Student: A tryptophan sits in a loop at the site of interest on our target, human Neuralized-like protein 4 (NEURL4).

The target sequence is: TLEFLENHGKNILLSNGNRTATRVASYNQGIVVINQPLVPQLLVQVRIDFLNRQWTSSLVLGVITCAPERLNFPASACALKRAAWLLRGRGVFHNGLKICEKFGPNLDTCPEGTILGLRLDSSGGLHLHVNGVDQGVAVPDVPQPCHALVDLYGQCEQVTIVNP

The starting minibinder, of 83 residues, is: SKEDLAKKLIELYKKALELVEKGASEEEIRKLLEEVVKIAEELGDEYLIDFAKLALEWFEDGDLDLLRWYIELALEYAEELLE

The two are predicted to dock like this:
């Protein structure tokens, strides 16, 4: 079953059989990674459980293509310079560079209870799902293997892995 | 004003790039980057704070390529805030 890896950001506490991640301090140091690589047919979904609206930015979603078990995570996903594709706000970023100005909904405004999903299609395209609705291809050709990543940034203080 | 602070932040980052290219002293560059952190904290924007602290960290580690990288990201983001 899907779980968050025990290698995670310093401010994360895992619970619920490593299926719930909580950021317990500050606004950053909140990166978590799903324990299994994405494959076609696998939809990884997380529910936003807790938001602190005092912050202006919220969670980041994405994928990394390097082996996650021993990776030293930076304070925030925006500092990942290699092997990362990220959905932040309305934009899509590759290794820190914005490659799409506007894709899908604005993640900074998603409310508690929103279920966000990532999957690869048969061509290696990365799809975002929002509350069960496919938003289309965010990234057309992601190298495999890759792992789903969530950064519990800013507003986002807790997410839980949910089954589709 | 926050707009004045954001404009000052942009100015300081551009000066930092000039000083790095000219080979100015580490002390001069460090003081400038430390002022950037203070302004970012006063503005209260999480990404501005993260970019400023990362720039200072990479400068202190001696990685001028990563310093330039984070300054450029910070400039792009700060200019979007002013739009």
């Amino acid at each position: 079953t899907l779980e968050f890896l025990e290698n995670h950001g310093k401010n994360i506490l895992l619970s619920n059989g490593n299926r719930t991640a909580t950021r317990v301090a500050s606004y950053n140091q909140g990166i978590v990674v799903i324990n299994q690589p994405l494959v076609p047919q696998l939809l990884v979904q997380v529910r936003i459980d807790f938001l602190n609206r005092q912050w202006t930015s919220s969670l980041v979603l994405g994928v990394i293509t390097c082996a996650p078990e021993r990776l030293n995570f930076p304070a925030s996903a925006c500092a990942l310079k290699r092997a990362a594709w990220l959905l932040r706000g309305r934009g899509v970023f590759h290794n820190g560079l914005k490659i799409c100005e506007k894709f899908g909904p604005n993640l900074d405004t998603c409310p508690e209870g929103t279920i966000l999903g990532l999957r690869l299609d048969s061509s290696g395209g990365l799809h975002l799902h929002v509350n069960g609705v496919d938003q289309g291809v965010a990234v057309p050709d992601v190298p495999q293997p890759c792992h789903a990543l969530v950064d519990l940034y800013g507003q986002c203080e807790q997410v839980t892995i949910v089954n589709p | 004003s926050k707009e004045d602070l954001a404009k000052k932040l942009i100015e300081l980052y551009k000066k930092a790039l000039e000083l790095v290219e000219k080979g100015a002293s580490e002390e001069e560059i460090r003081k400038l980057l430390e002022e950037v952190v203070k302004i970012a904290e006063e503005l209260g924007d999480e990404y501005l704070i993260d970019f400023a602290k990362l720039a200072l960290e990479w400068f202190e580690d001696g990685d001028l390529d990563l310093l330039r990288w984070y300054i450029e990201l910070a400039l792009e983001y700060a200019e979007e805030l002013l739009e």

How should I read the results?

Tutor: All structures and binding outcomes here are computed, with nothing measured in an experiment. Each round mutates the parent, the best design so far. The starting design has no reliable placement on the target.

Student: Round 1 makes I49Y+D50L+W69S+L73H. What happens?

Tutor: The result is an equally poor predicted binder, so the parent stays. Positions 49 and 50 lie in the binder's helix 3, and 69 and 73 in helix 4. Neither version docks convincingly, leaving no contacts to interpret.

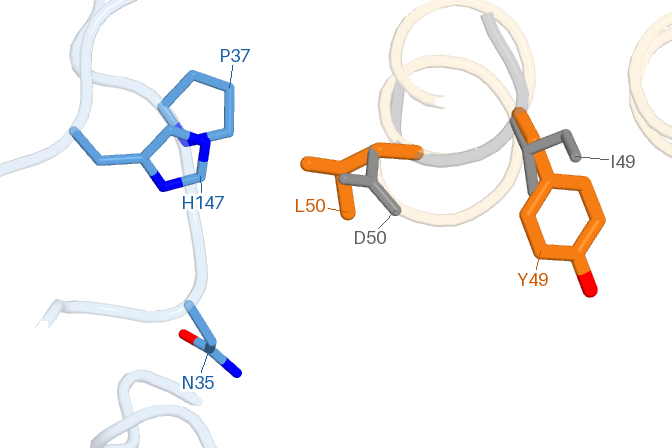
D50L+I49Y near target N35, P37 and H147, with the old binder laid onto the new pose, old side chains gray, new ones orange and target residues blue. Only one of the repeated predictions is pictured each time, with dashes for its possible hydrogen bonds; the text goes by what most predictions agree on, which may be fewer bonds.

Student: What about D45N+W58A+L66W+W69E in round 2?

Tutor: Predicted affinity is far higher, and this becomes the parent. A defined pose appears, with the binder's loop residue N45 hydrogen bonding to target T56. On helix 4, W66 rests against target K81, G96 and L97, and E69 also meets L97. A58, in helix 3, makes no lasting contact. Tryptophan's broad ring plausibly covers that patch better than leucine, but this round cannot credit any single mutation.

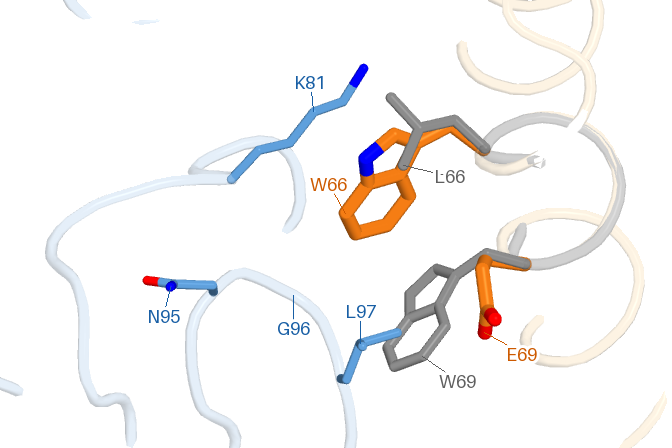
L66W+W69E beside target K81, N95, G96 and L97, with the old binder overlaid on the new pose.

Student: Round 3 tries Y77L, in helix 4.

Tutor: That is predicted to weaken binding greatly, and the parent stays. Binder Y77 only grazes target T56, yet with leucine the binder has no dependable pose. So light a contact does not explain the loss.

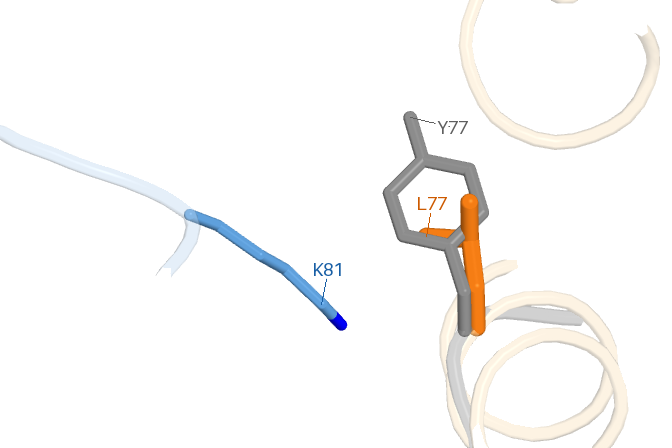
Y77L with target K81, the old binder overlaid on the new pose.

Student: And N45D+Y70W in round 4?

Tutor: It is a far poorer predicted binder and is dropped. In the parent, N45 hydrogen bonds to target T56, and Y70 on helix 4 lies against target K81. The mutant has no clear placement. The added charge or the bulkier ring could be responsible.

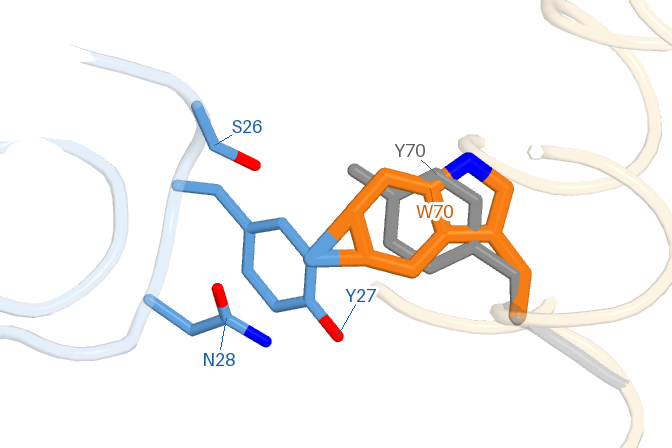
Y70W with target S26, Y27 and N28, the old binder overlaid on the new pose.

Student: How does W66D fare in round 5?

Tutor: It is expected to reduce affinity sharply, so W66 stays. The ring that covers target K81, G96 and L97 is gone, and so is the defined pose. A small, charged aspartate probably cannot replace that packing surface.

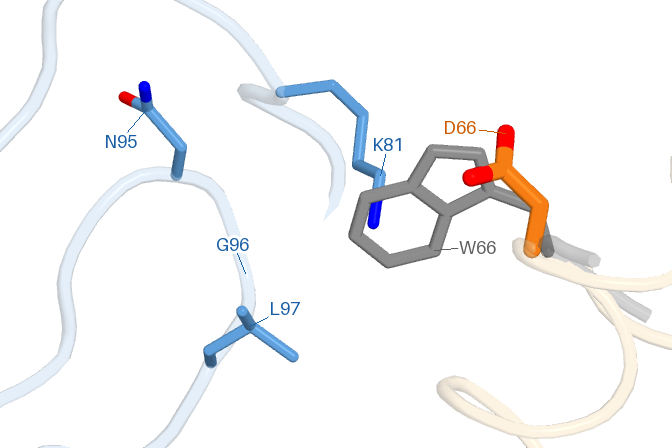
W66D beside target K81, N95, G96 and L97.

Student: Round 6 combines L43T+N45D.

Tutor: Predicted affinity is much lower, and neither is kept. Position 43, in helix 2, has no stable target contact with either side chain. D45 loses the hydrogen bond that N45 makes to target T56, and the binder sits differently. That bond may matter, though threonine could also unsettle its helix.

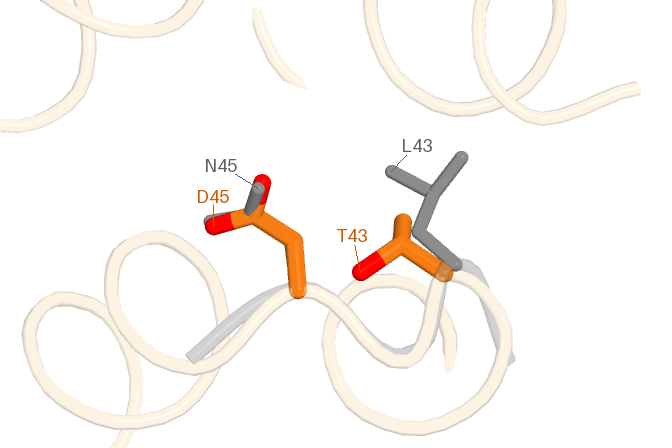
L43T+N45D, with the old binder overlaid on the new pose and no target residue near enough to draw.

Student: What does F51Y+E69Y do in round 7?

Tutor: The pair is predicted to strengthen binding, giving a new parent. On helix 3, F51 touches target C78, whereas Y51 lies against target R88 and hydrogen bonds to it. Y69 keeps the contact with target L97 and adds hydrogen bonds to the backbone of G96 and K98. Elsewhere, binder Y47 gains a hydrogen bond to R88, and binder E80 is no longer near the like-charged target E101. Tyrosine may suit both places by combining a ring with a hydroxyl, but their shares cannot be separated.

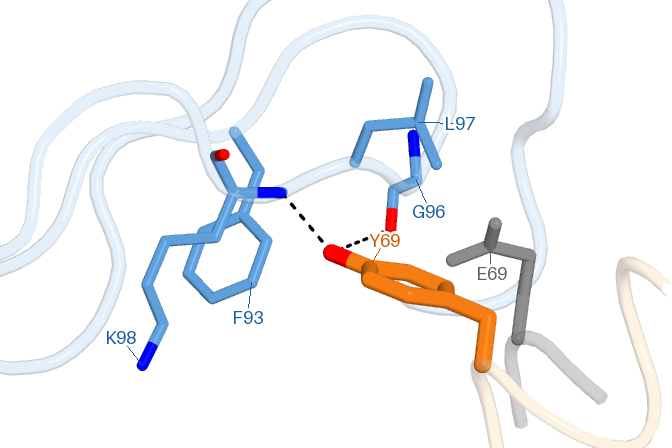
E69Y beside target F93, G96, L97 and K98.

Student: Round 8 applies W66D to this parent.

Tutor: The mutation is predicted to be very harmful and is discarded. D66 forms a salt bridge with target K81 but gives up tryptophan's packing on K81, G96 and L97. Binder Y69 and L73 gain contacts nearby, while E46 loses its hold on target S57 and Y47 its hydrogen bond to target R88. A charge pair seems a poor substitute for the large ring.

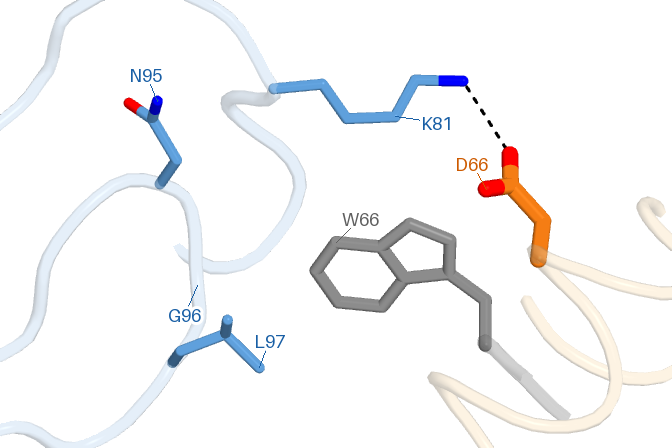
W66D with target K81, N95, G96 and L97.

Student: And round 9, with N45D+Y51L+Y69E?

Tutor: Predicted affinity is about unchanged, so the parent stays. Residue 45 skims target T56 either way. L51 loses tyrosine's contacts with target R88, and E69 still touches target L97 but lacks the backbone hydrogen bonds. Binder E46 and Y47 also lose contacts. These losses leave the even outcome unexplained, and caution against calling N45, Y51 or Y69 indispensable.

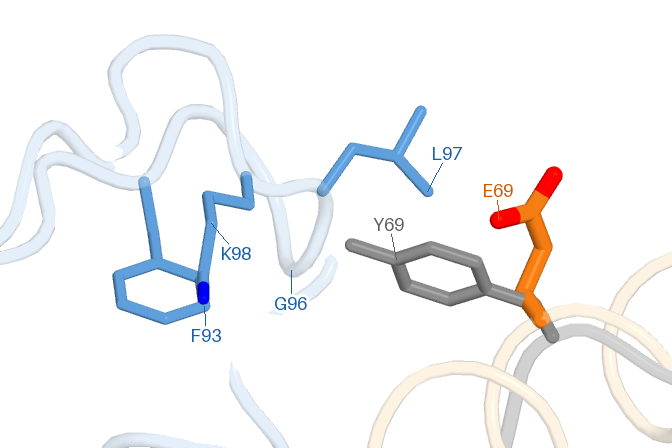
Y69E beside target F93, G96, L97 and K98.

Student: Round 10 is A58E alone.

Tutor: It is predicted to be harmless but no real gain, so A58 remains. Glutamate reaches target K81 for a salt bridge where alanine has no regular partner. However, binder Y70 stops packing against K81, and binder E46 loses its contacts with target S57. Gain and losses may cancel.

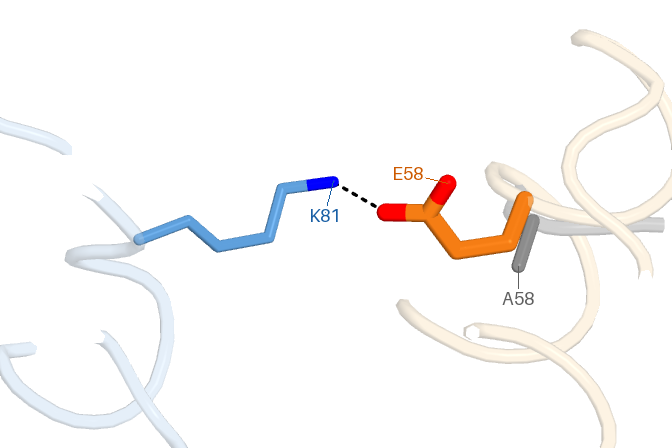
A58E beside target K81.

Student: What comes of N45D+Y51F in round 11?

Tutor: This makes a much poorer predicted binder, which is set aside. The pose changes, residue 45 loses its faint touch on target T56, and F51 retains none of tyrosine's contacts with target R88. The missing hydroxyl is a tempting explanation, but round 9 tolerates D45 with leucine at 51, alongside Y69E. The effect apparently depends on the combination.

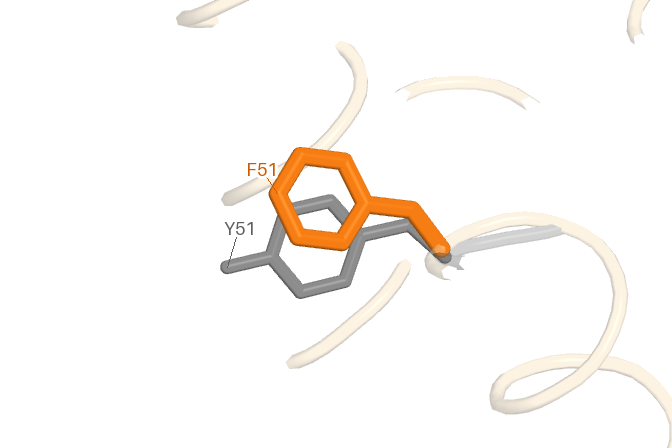
Y51F, with the old binder overlaid on the new pose and no target residue near enough to draw.

Student: Round 12 makes D50I, in helix 3.

Tutor: Predicted affinity is far lower, and D50 stays. The aspartate hydrogen bonds to target Y27, S76 and Y153 while nestling against Y27, C78 and Y153. With isoleucine, no trustworthy pose remains. Those target hydroxyls likely need an acceptor, which a carboxylate supplies and a hydrocarbon cannot.

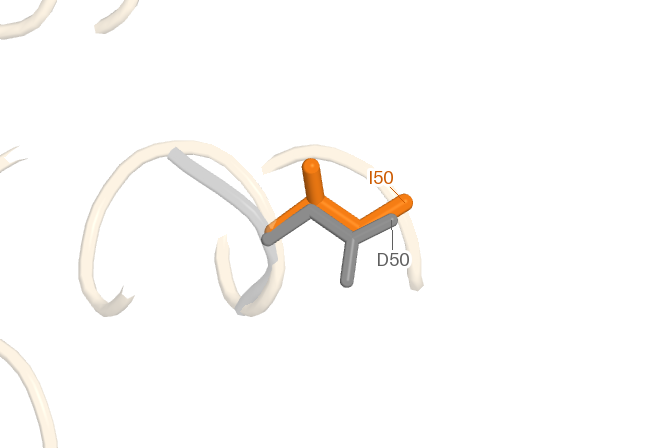
D50I, with the old binder overlaid on the new pose and no target residue within drawing range.

Student: How about E46L+E72K in round 13?

Tutor: Together they are expected to enhance affinity, and both enter the parent. On helix 3, E46 lies against target Y27, W55, T56, S57, Y153 and G154, hydrogen bonding to T56, S57 and Y153. L46 keeps the packing on Y27, Y153 and W55, the loop tryptophan you mention, while its backbone hydrogen bonds to T56 and Y153. Leucine plausibly suits these aromatic rings better than a charged group does. Position 72, in helix 4, has no persistent contact before or after, though K72 could contribute indirectly.

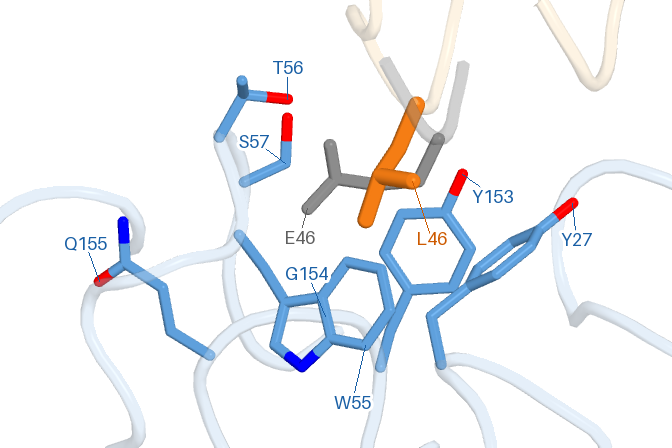
E46L among target Y27, W55, T56, S57 and Y153.

Student: Round 14 tries E42Q+N45D.

Tutor: It is probably a poorer predicted binder, so the parent stays. Position 42, in helix 2, has no steady partner either way, and residue 45 still just brushes target T56. Binder D50 and W66 lose some packing, while Y51 and L73 gain some and E80 forms a salt bridge with target K98. These mixed changes offer no clear cause.

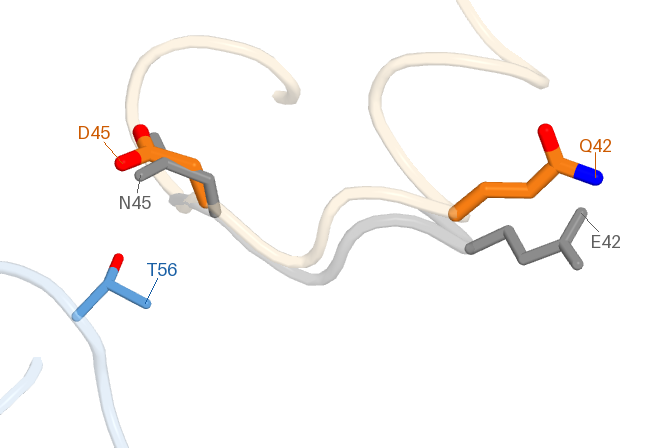
E42Q+N45D with target T56.

Student: Which design comes out best overall?

Tutor: The round 13 design, a far better predicted binder than the start, with a confidently modelled interface. It carries D45N+E46L+F51Y+W58A+L66W+W69Y+E72K.

Its sequence is: SKEDLAKKLIELYKKALELVEKGASEEEIRKLLEEVVKIAEELGNLYLIDYAKLALEAFEDGDLDWLRYYIKLALEYAEELLE

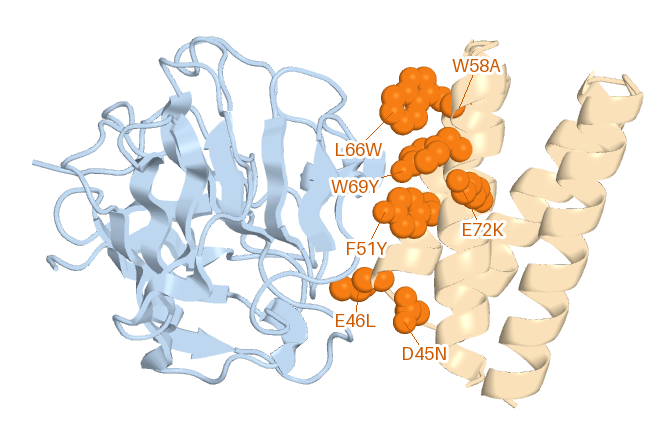
The final complex, with the target pale blue, the binder pale orange and side chains that differ from the start as orange spheres.

Student: So what does this target want from a binder?

Tutor: The predictions favor an interface carried by helices 3 and 4. Single mutations give the clearest support to aspartate at 50, accepting hydrogen bonds from target Y27, S76 and Y153, and tryptophan at 66, covering target K81, G96 and L97. They also favor tyrosine over leucine at 77, for unclear reasons.

Combined mutations support, less firmly, leucine at 46 against the target's aromatic rings, asparagine at 45, and tyrosines at 51 and 69 facing target R88 and the K98 backbone. Binder Y47, L54, Y70 and E76 also meet the target, including R88, A79, K81 and K98 respectively, but none is varied alone.

The predictions argue against a hydrophobic replacement at 50 and against trading ring packing for a salt bridge to target K81, which gains nothing from position 58 and costs heavily at 66.